# Mutating an antibody against a BON domain

The starting design is an antibody Fv modelled against a BON domain-containing protein from Hyphomicrobiales, with its heavy-chain loops lying across a helix and the neighbouring strand. Every structure and every change in binding described here comes from computation, and none has been measured.

Target sequence: MAWWIPGSRDVINGIAVTPPEQDAPILVEEAVRLALEKDPLVDAAQVRVGVRRRVVRLTGWTKTEAIRAAAEADAWFVFSVDDVINEIEVGS

Starting design: VH: QVQLVESGGGVAQPGRSLRLSCAASGFDIDYYIMHWVRQAPGKGLEWVAGILSLKNIIYYTDSVKGRFTISRDNSRSTLYLDINSLRAEDTAVYYCARRDSGTRGDRSYLWGLGTLVTVSS VL: DIQVTQSPSSLSAFVGDRVTITCRASQGSDYKLNWYQQKPGRAPKLLISSGSILQRGVPSRFTASGSGTHFTLTISSLQPEDFATYYCQQRPGFIPLAFGGGTKVDIK

In silico complex, binder last:
């Protein structure tokens, strides 16, 4: 379960922390998955999406570097994304 | 074999314009975030502009907004920076850079060689 | 909104000295820093990526460490060819690119 409050920051464990407004990771994750599903170059079933604090991590497999780059671009297109970490492996 | 080569720099008077080019080889520039970064003589590196062509996402640093235009021509594998209304403070070596996001995880940049722009009366 | 500060801005050292350059980020993150070497008239050359990955052709005397907000580049035994300016870079996302202000290393 993910929740965020506007104007908050993720910080310091064990001290009162008010998470930033959201763009809850779940909402960002679903937007990225939708963008991948709409992209005819990308087989969205082979790409996994993780989101933490508006940072998107992509893992999985694509056939070519071009498809890997297209998947990353789909993630960047989502409004609330601050960074993309692309760990998709490219096939042989 | 992957490389970036800038050109189009030179000496110009204030108020004039220049077009810088960055020829890319070995990859498709539309699939990567591409940047222009400049370095004034004796100073550090300053980001100027960036583009992700697949999604038409373009950003500029505040000091160049309205004067500089980043663009590309994928058929020529070339990134451009149009520098208009040149000012003395635009004097710098201009580099293009590709943001890497490779699978085996080097999240760094490929840099070009740089092209010098000198703005003087 | 991440700023990176680098220290010292310059230093002089003898060949063989151990040299340490520090960068601090204004906010902690999962990101690691890249480290570049730049010699006069040349483009920046990547030395270490993602906080610890030594690039091809870079001597093992270069090491980097750190996490969160505090990062270091160490040259274990300074050589004459290490005369250069060194930059750290945190990649805070698409924009802006956050570079440190640079450390000029002069060899006595």
């Amino acid at each position: 379960m993910a929740w965020w409050i506007p104007g908050s920051r993720d910080v310091i464990n064990g001290i009162a922390v008010t998470p930033p407004e959201q763009d809850a990771p779940i909402l960002v994750e679903e937007a990225v998955r939708l963008a991948l599903e709409k992209d005819p170059l990308v087989d969205a079933a082979q790409v996994r999406v993780g989101v933490r604090r508006r940072v998107v991590r992509l893992t999985g497999w694509t056939k070519t570097e071009a498809i890997r780059a297209a998947a990353e671009a789909d993630a960047w297109f989502v409004f609330s994304v601050d960074d993309v970490i692309n760990e998709i492996e490219v096939g042989s | 074999q992957v490389q970036l080569v800038e050109s189009g720099g030179g000496v110009a008077q204030p108020g004039r314009s220049l077009r810088l080019s960055c020829a890319a080889s070995g990859f498709d520039i539309d699939y990567y975030i591409m940047h222009w970064v400049r370095q004034a003589p004796g100073k550090g590196l300053e980001w100027v502009a960036g583009i992700l062509s697949l999604k038409n996402i373009i950003y500029y640093t505040d000091s160049v907004k309205g004067r500089f235009t980043i663009s590309r021509d994928n058929s020529r594998s070339t990134l451009y920076l149009d520098i208009n209304s040149l000012r003395a403070e635009d004097t710098a070596v201009y580099y293009c850079a590709r943001r890497d996001s490779g699978t085996r995880g080097d999240r760094s940049y490929l840099w070009g060689l740089g092209t010098l722009v000198t703005v003087s009366s | 909104d991440i700023q990176v500060t680098q220290s010292p801005s310059s230093l002089s050292a003898f060949v063989g000295d151990r040299v340490t350059i520090t960068c601090r980020a204004s906010q902690g993150s999962d990101y690691k820093l890249n480290w570049y070497q730049q010699k006069p008239g040349r483009a920046p050359k990547l030395l270490i990526s993602s906080g610890s990955i030594l690039q091809r052709g870079v001597p093992s005397r270069f090491t980097a460490s750190g996490s969160g907000t505090h990062f270091t580049l160490t040259i274990s035994s300074l050589q004459p060819e290490d005369f250069a300016t060194y930059y750290c870079q945190q990649r805070p996302g698409f924009i802006p690119l956050a570079f440190g202000g640079g450390t000029k290393v002069d060899i006595k």

Numbering runs sequentially along each chain rather than following an antibody scheme. CDR-H1 and CDR-H2 cover the target helix at Ala66, Ala69, Ala73, Trp76 and Phe77, with light-chain Phe94 also resting on Trp76. Around this hydrophobic patch, heavy-chain Lys55 forms a salt bridge with target Asp74, and heavy-chain Arg99 pairs with target Glu72 and Asp83.

## Round 1: heavy-chain D106N

Asp106 in CDR-H3 has no stable contact with the target, so what happens when it loses its charge? Predicted binding is much weaker, and the complex has no reliable pose. The contacts do not explain this. The starting design remains the running best.

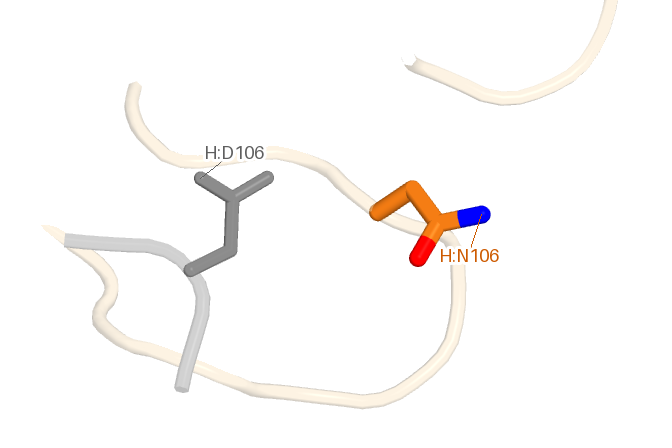
Heavy-chain D106N is overlaid on the earlier pose, old side chain gray and new orange, with no target residue (blue in other close-ups) near enough to draw. The close-ups each come from a single predicted structure, whose polar contacts are dashed; the description keeps to bonds found in a majority of the models.

## Round 2: heavy-chain Y31F + D106N

What if D106N is paired with removing the hydroxyl from heavy-chain Tyr31, which rests on target Ala66 and Ala69? The modelled interface improves, and both mutations enter the running best.

The antibody shifts, Phe31 also reaches target Glu65, and heavy-chain Arg99 loses its salt bridge to Glu72. Comparison with round 1 credits Y31F in this background, perhaps because a less polar ring suits the alanine surface in this pose.

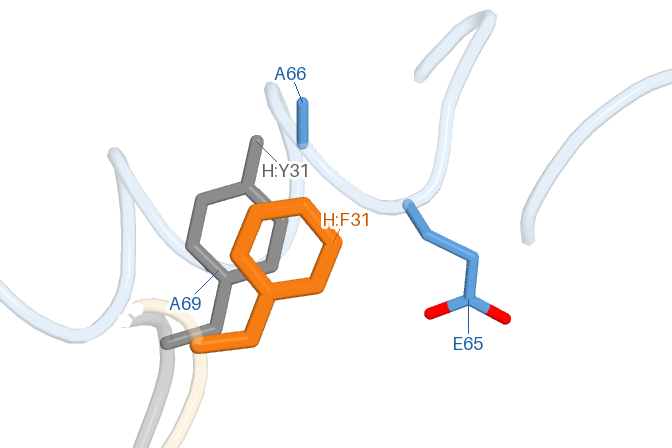
Heavy-chain Y31F appears beside target Glu65, Ala66 and Ala69, with the old binder overlaid on the new pose.

## Round 3: heavy-chain I57V + light-chain Y31V + G93N

Heavy-chain Ile57 touches target Phe77. Light-chain Tyr31 lies against target Val55, Asp82 and Asp83, hydrogen bonding to both aspartates' backbones, while light-chain Gly93 shares a backbone hydrogen bond with Asp82. How does changing all three play out?

The combination is predicted to impair binding severely, leaving no dependable pose. Valine cannot make tyrosine's side-chain hydrogen bonds, but any of the three could be responsible.

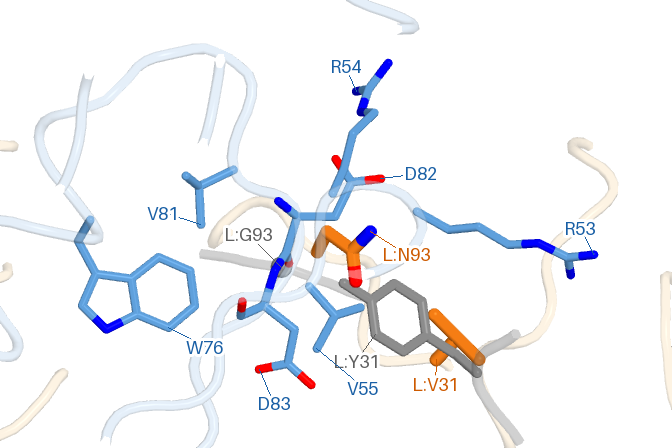
Light-chain G93N and Y31V are overlaid on the earlier pose near target Val55, Trp76, Asp82 and Asp83.

## Round 4: heavy-chain S101T

Ser101 in CDR-H3 hydrogen bonds to target Glu72. What does an extra methyl group do? The variant is predicted to bind more weakly and is dropped.

Thr101 trades that bond for one between its backbone and target Arg68. The pose moves, and light-chain Tyr31 loses its packing against target Val55 and Asp83. The branched side chain may fit less easily here.

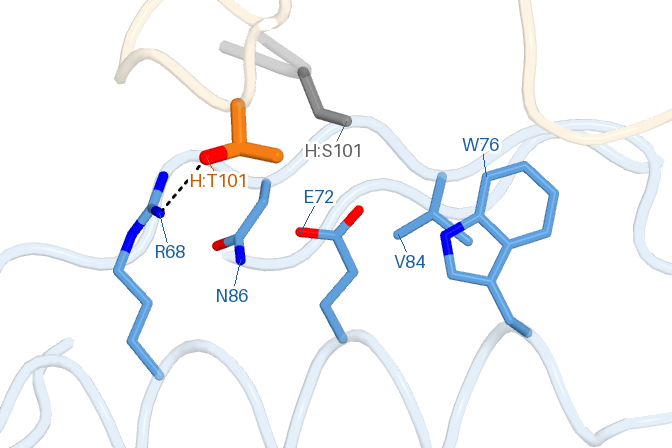
Heavy-chain S101T is shown with target Arg68, Glu72 and Asn86.

## Round 5: heavy-chain F31Y + R104Y + light-chain R91S

Heavy-chain Phe31 covers target Glu65, Ala66 and Ala69, heavy-chain Arg104 has no lasting contact, and light-chain Arg91 pairs with target Asp83. What comes of restoring the tyrosine and replacing both arginines?

The modelled interface deteriorates sharply, and no pose can be trusted. Losing positive charge near an acidic surface is a plausible cause, though no mutation is isolated.

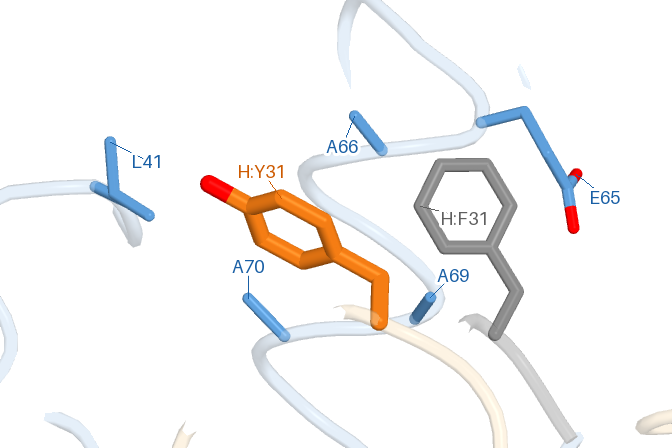
Heavy-chain F31Y is drawn with target Glu65, Ala66, Ala69 and Ala70.

## Round 6: heavy-chain F31Y + R104H

And if light-chain Arg91 stays, while the helix-facing Phe31 becomes tyrosine and the non-contacting Arg104 becomes histidine? Predicted binding is again far weaker than for the running best, with no settled pose. As in round 1, heavy-chain Tyr31 accompanies Asn106, but R104H may contribute too.

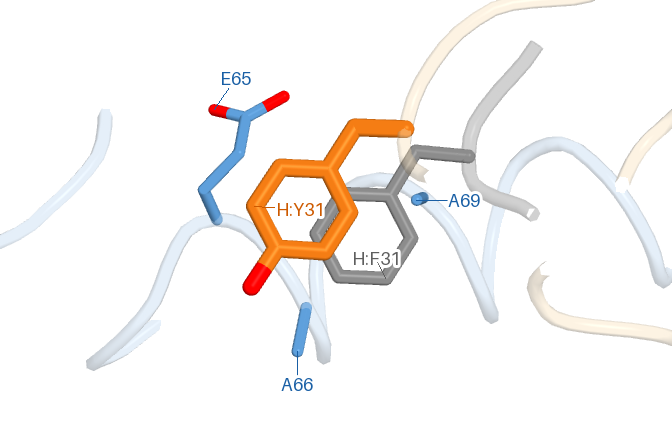
Heavy-chain F31Y faces target Glu65, Ala66 and Ala69.

## Round 7: heavy-chain L54V + Y59N + light-chain P92D

In CDR-H2, Leu54 sits on target Ala69 and Ala73, while Tyr59 has no consistent partner. Light-chain Pro92 grazes target Asp82. How do two smaller side chains and a new acid fare?

This variant is predicted to bind much more weakly, and its placement is uncertain. Valine may fall short of the alanines, or the aspartate may repel Asp82.

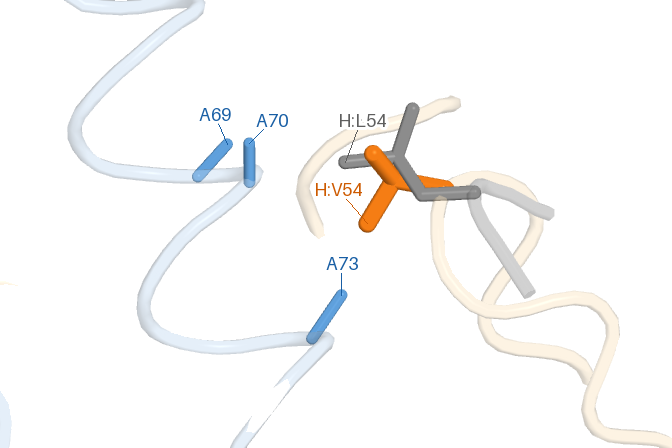
Heavy-chain L54V is overlaid on the earlier pose beside target Ala69, Ala70 and Ala73.

## Round 8: heavy-chain S101D + light-chain D30Y

Heavy-chain Ser101 bonds to target Glu72, and light-chain Asp30 forms a salt bridge with target Arg53. What if the first site gains an acid and the second loses one? Predicted binding is weaker, so the running best stands.

In a shifted pose, Asp101 pairs with target Arg68, heavy-chain Arg99 regains Glu72, and Tyr30 lies against target Arg53 and Val55. The new salt bridges apparently do not repay what is lost.

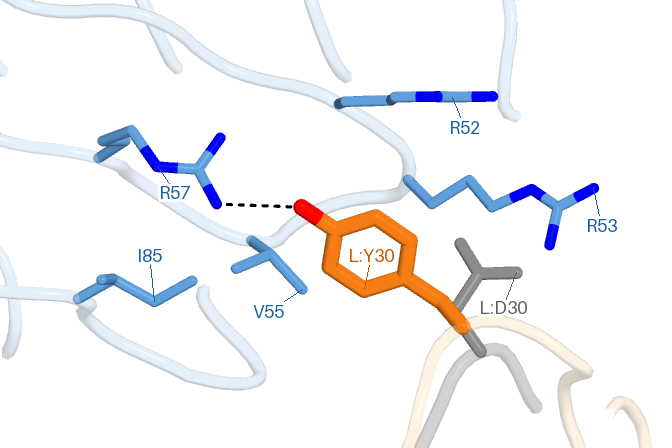
Light-chain D30Y is shown among target Arg52, Arg53, Val55 and Arg57.

## Round 9: heavy-chain I33V + light-chain D30P

What follows from trimming heavy-chain Ile33, which leans on target Trp76, while proline replaces the light-chain partner of target Arg53? The modelled interface deteriorates badly, with no credible pose. Poorer packing, the missing charge or a stiffened CDR-L1 could each be the cause.

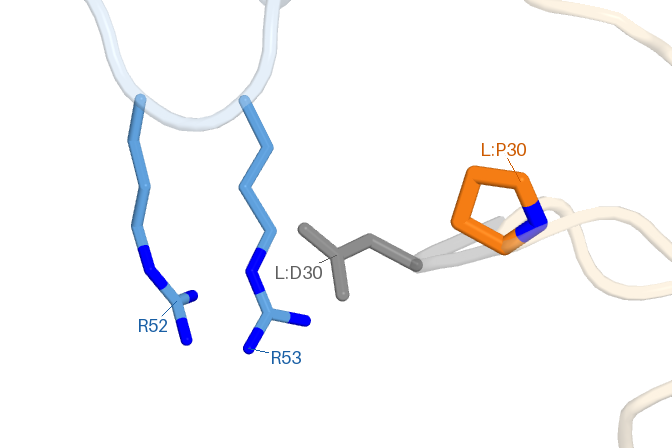
Light-chain D30P is overlaid on the earlier pose next to target Arg52 and Arg53.

## Round 10: heavy-chain T103Y

Thr103 in CDR-H3 only brushes target Glu87. What does an aromatic ring do there? It is predicted to improve binding, and T103Y joins the running best.

Tyr103 packs against Glu87, the pose adjusts, and heavy-chain Arg99 recovers its salt bridge to target Glu72. The larger side chain probably covers surface that threonine could hardly reach.

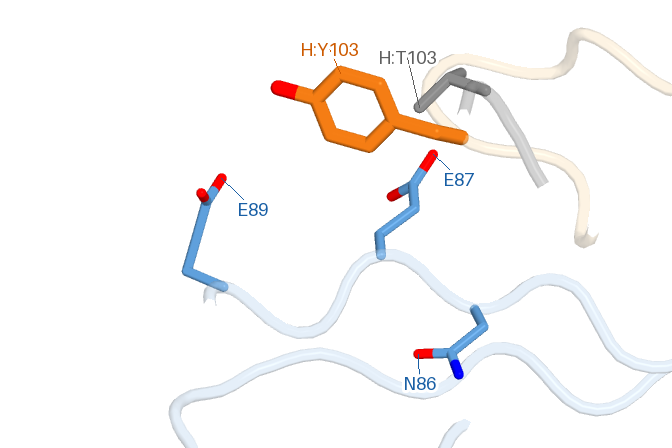
Heavy-chain T103Y appears with target Asn86, Glu87 and Glu89.

## Round 11: heavy-chain F31Y + light-chain R91S

Heavy-chain Phe31 still covers target Glu65, Ala66 and Ala69, but light-chain Arg91 now lacks a steady contact. How does replacing both go in this background? Predicted binding is much weaker, and neither is kept.

Tyr31 loses Glu65, and Ser91 only skims target Asp83. Heavy-chain Ser101 loses a backbone bond to target Asn86, and heavy-chain Arg107 leaves target Ile85, suggesting that CDR-H3 has loosened from the strand.

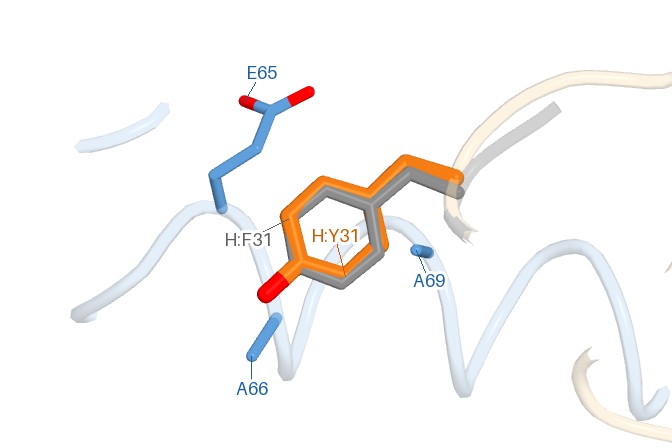
Target Glu65, Ala66 and Ala69 are drawn beside heavy-chain F31Y.

## Round 12: heavy-chain R107K

Arg107 in CDR-H3 pairs with target Asp83 and lies against Ile85. How does lysine compare? It is predicted to impair binding, so arginine stays. Lys107 keeps both interactions, so the contacts alone do not explain the difference.

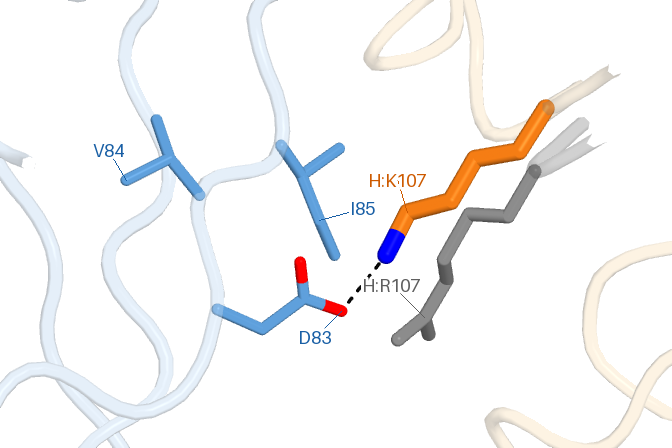
Heavy-chain R107K is shown with target Asp83, Val84 and Ile85.

## Round 13: heavy-chain F31I

What if a branched hydrophobic residue replaces the ring over target Glu65, Ala66 and Ala69? The design is predicted to bind far more weakly and has no convincing pose. A broad ring may cover these small alanines better than isoleucine can.

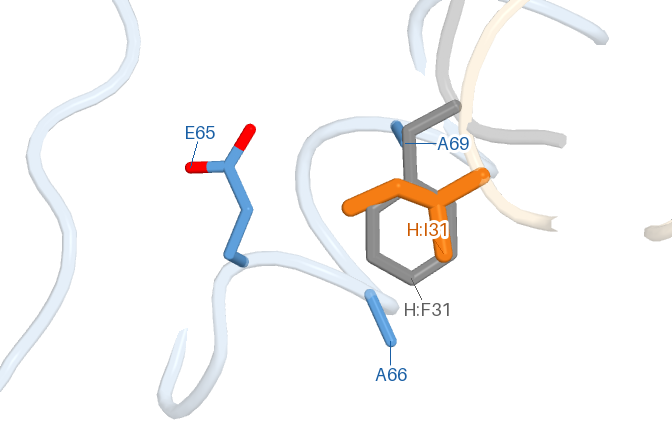
Heavy-chain F31I appears beside target Glu65, Ala66 and Ala69.

## Round 14: heavy-chain R99V

Arg99 bridges target Glu72 and Asp83, touches Trp76 and hydrogen bonds to the Val84 backbone. What happens with valine in its place? Predicted binding is much weaker, and no clear pose emerges. The likely reason is that a short, neutral side chain can supply none of those polar interactions.

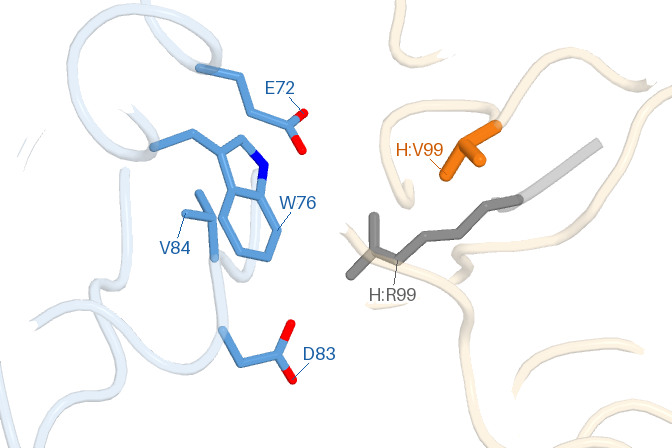
Heavy-chain R99V is drawn among target Glu72, Trp76, Asp83 and Val84.

## Round 15: heavy-chain F31Y + light-chain P92L + G93R

Heavy-chain Phe31 lies on the target helix. In CDR-L3, Pro92 grazes target Asp82, and Gly93 lightly touches Trp76, Asp82 and Asp83. What do the three mutations do together? Predicted binding is far stronger, making this the running best.

In the shifted pose, light-chain Arg93 hydrogen bonds to the backbones of target Trp76, Val78, Phe79 and Val81 and packs against Trp76 and Phe79. Leu92 makes no stable contact, and heavy-chain Tyr31 keeps the phenylalanine's partners. Arg93 looks the likeliest contributor, since exposed carbonyls at a helix's end suit a positive hydrogen-bond donor, but no variant isolates it.

Elsewhere, heavy-chain Tyr103 moves from target Glu87 to Arg68, and heavy-chain Leu52 leaves target Ala73. Light-chain Lys32 meets target Asp82, while light-chain Arg56 approaches the like-charged target Arg57.

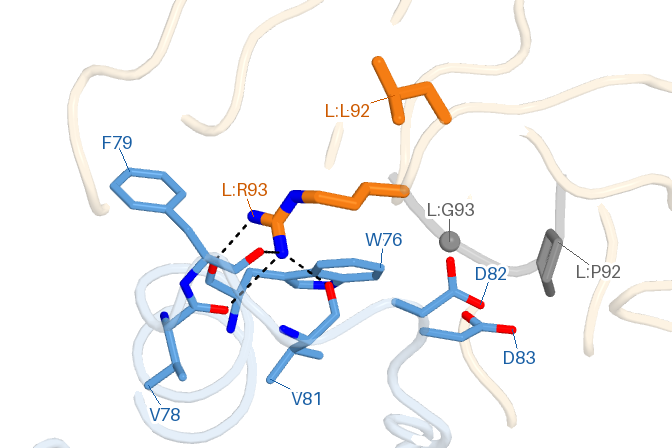
Light-chain G93R and P92L are shown with target Trp76, Val78, Phe79, Val81 and Asp82.

## The resulting design

Round 15 gives the overall best, predicted to bind far more tightly than the start. It carries heavy-chain T103Y + D106N and light-chain P92L + G93R, with heavy-chain position 31 back to tyrosine.

Final design: VH: QVQLVESGGGVAQPGRSLRLSCAASGFDIDYYIMHWVRQAPGKGLEWVAGILSLKNIIYYTDSVKGRFTISRDNSRSTLYLDINSLRAEDTAVYYCARRDSGYRGNRSYLWGLGTLVTVSS VL: DIQVTQSPSSLSAFVGDRVTITCRASQGSDYKLNWYQQKPGRAPKLLISSGSILQRGVPSRFTASGSGTHFTLTISSLQPEDFATYYCQQRLRFIPLAFGGGTKVDIK

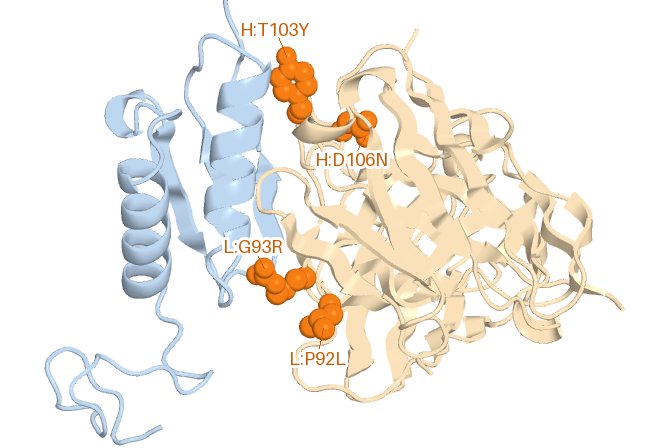
The final complex shows the target in pale blue and the binder in pale orange, with side chains that differ from the start as orange spheres.

## What this target wants

The predictions favor hydrophobic cover for the target helix. That means an aromatic ring at heavy-chain position 31, phenylalanine or tyrosine depending on the background, with heavy-chain Ile33, Leu54 and Ile57 and light-chain Phe94 over the alanines, Trp76 and Phe77.

They also favor long, positive side chains at the target's acids: heavy-chain Lys55 at Asp74, heavy-chain Arg99 at Glu72 and Asp83, and heavy-chain Arg107 and light-chain Arg91 at Asp83. The best model adds light-chain Arg93 against the backbone where the helix ends. In CDR-H3, a small Ser101 and an aromatic Tyr103 are preferred, both making backbone hydrogen bonds with target Asn86.

On the heavy chain, the predictions argue against isoleucine at 31, valine at 99, threonine at 101 and even lysine at 107. Shortening the hydrophobic contacts or replacing light-chain Asp30 or Arg91 also looks unfavorable, although those mutations appear only in combinations.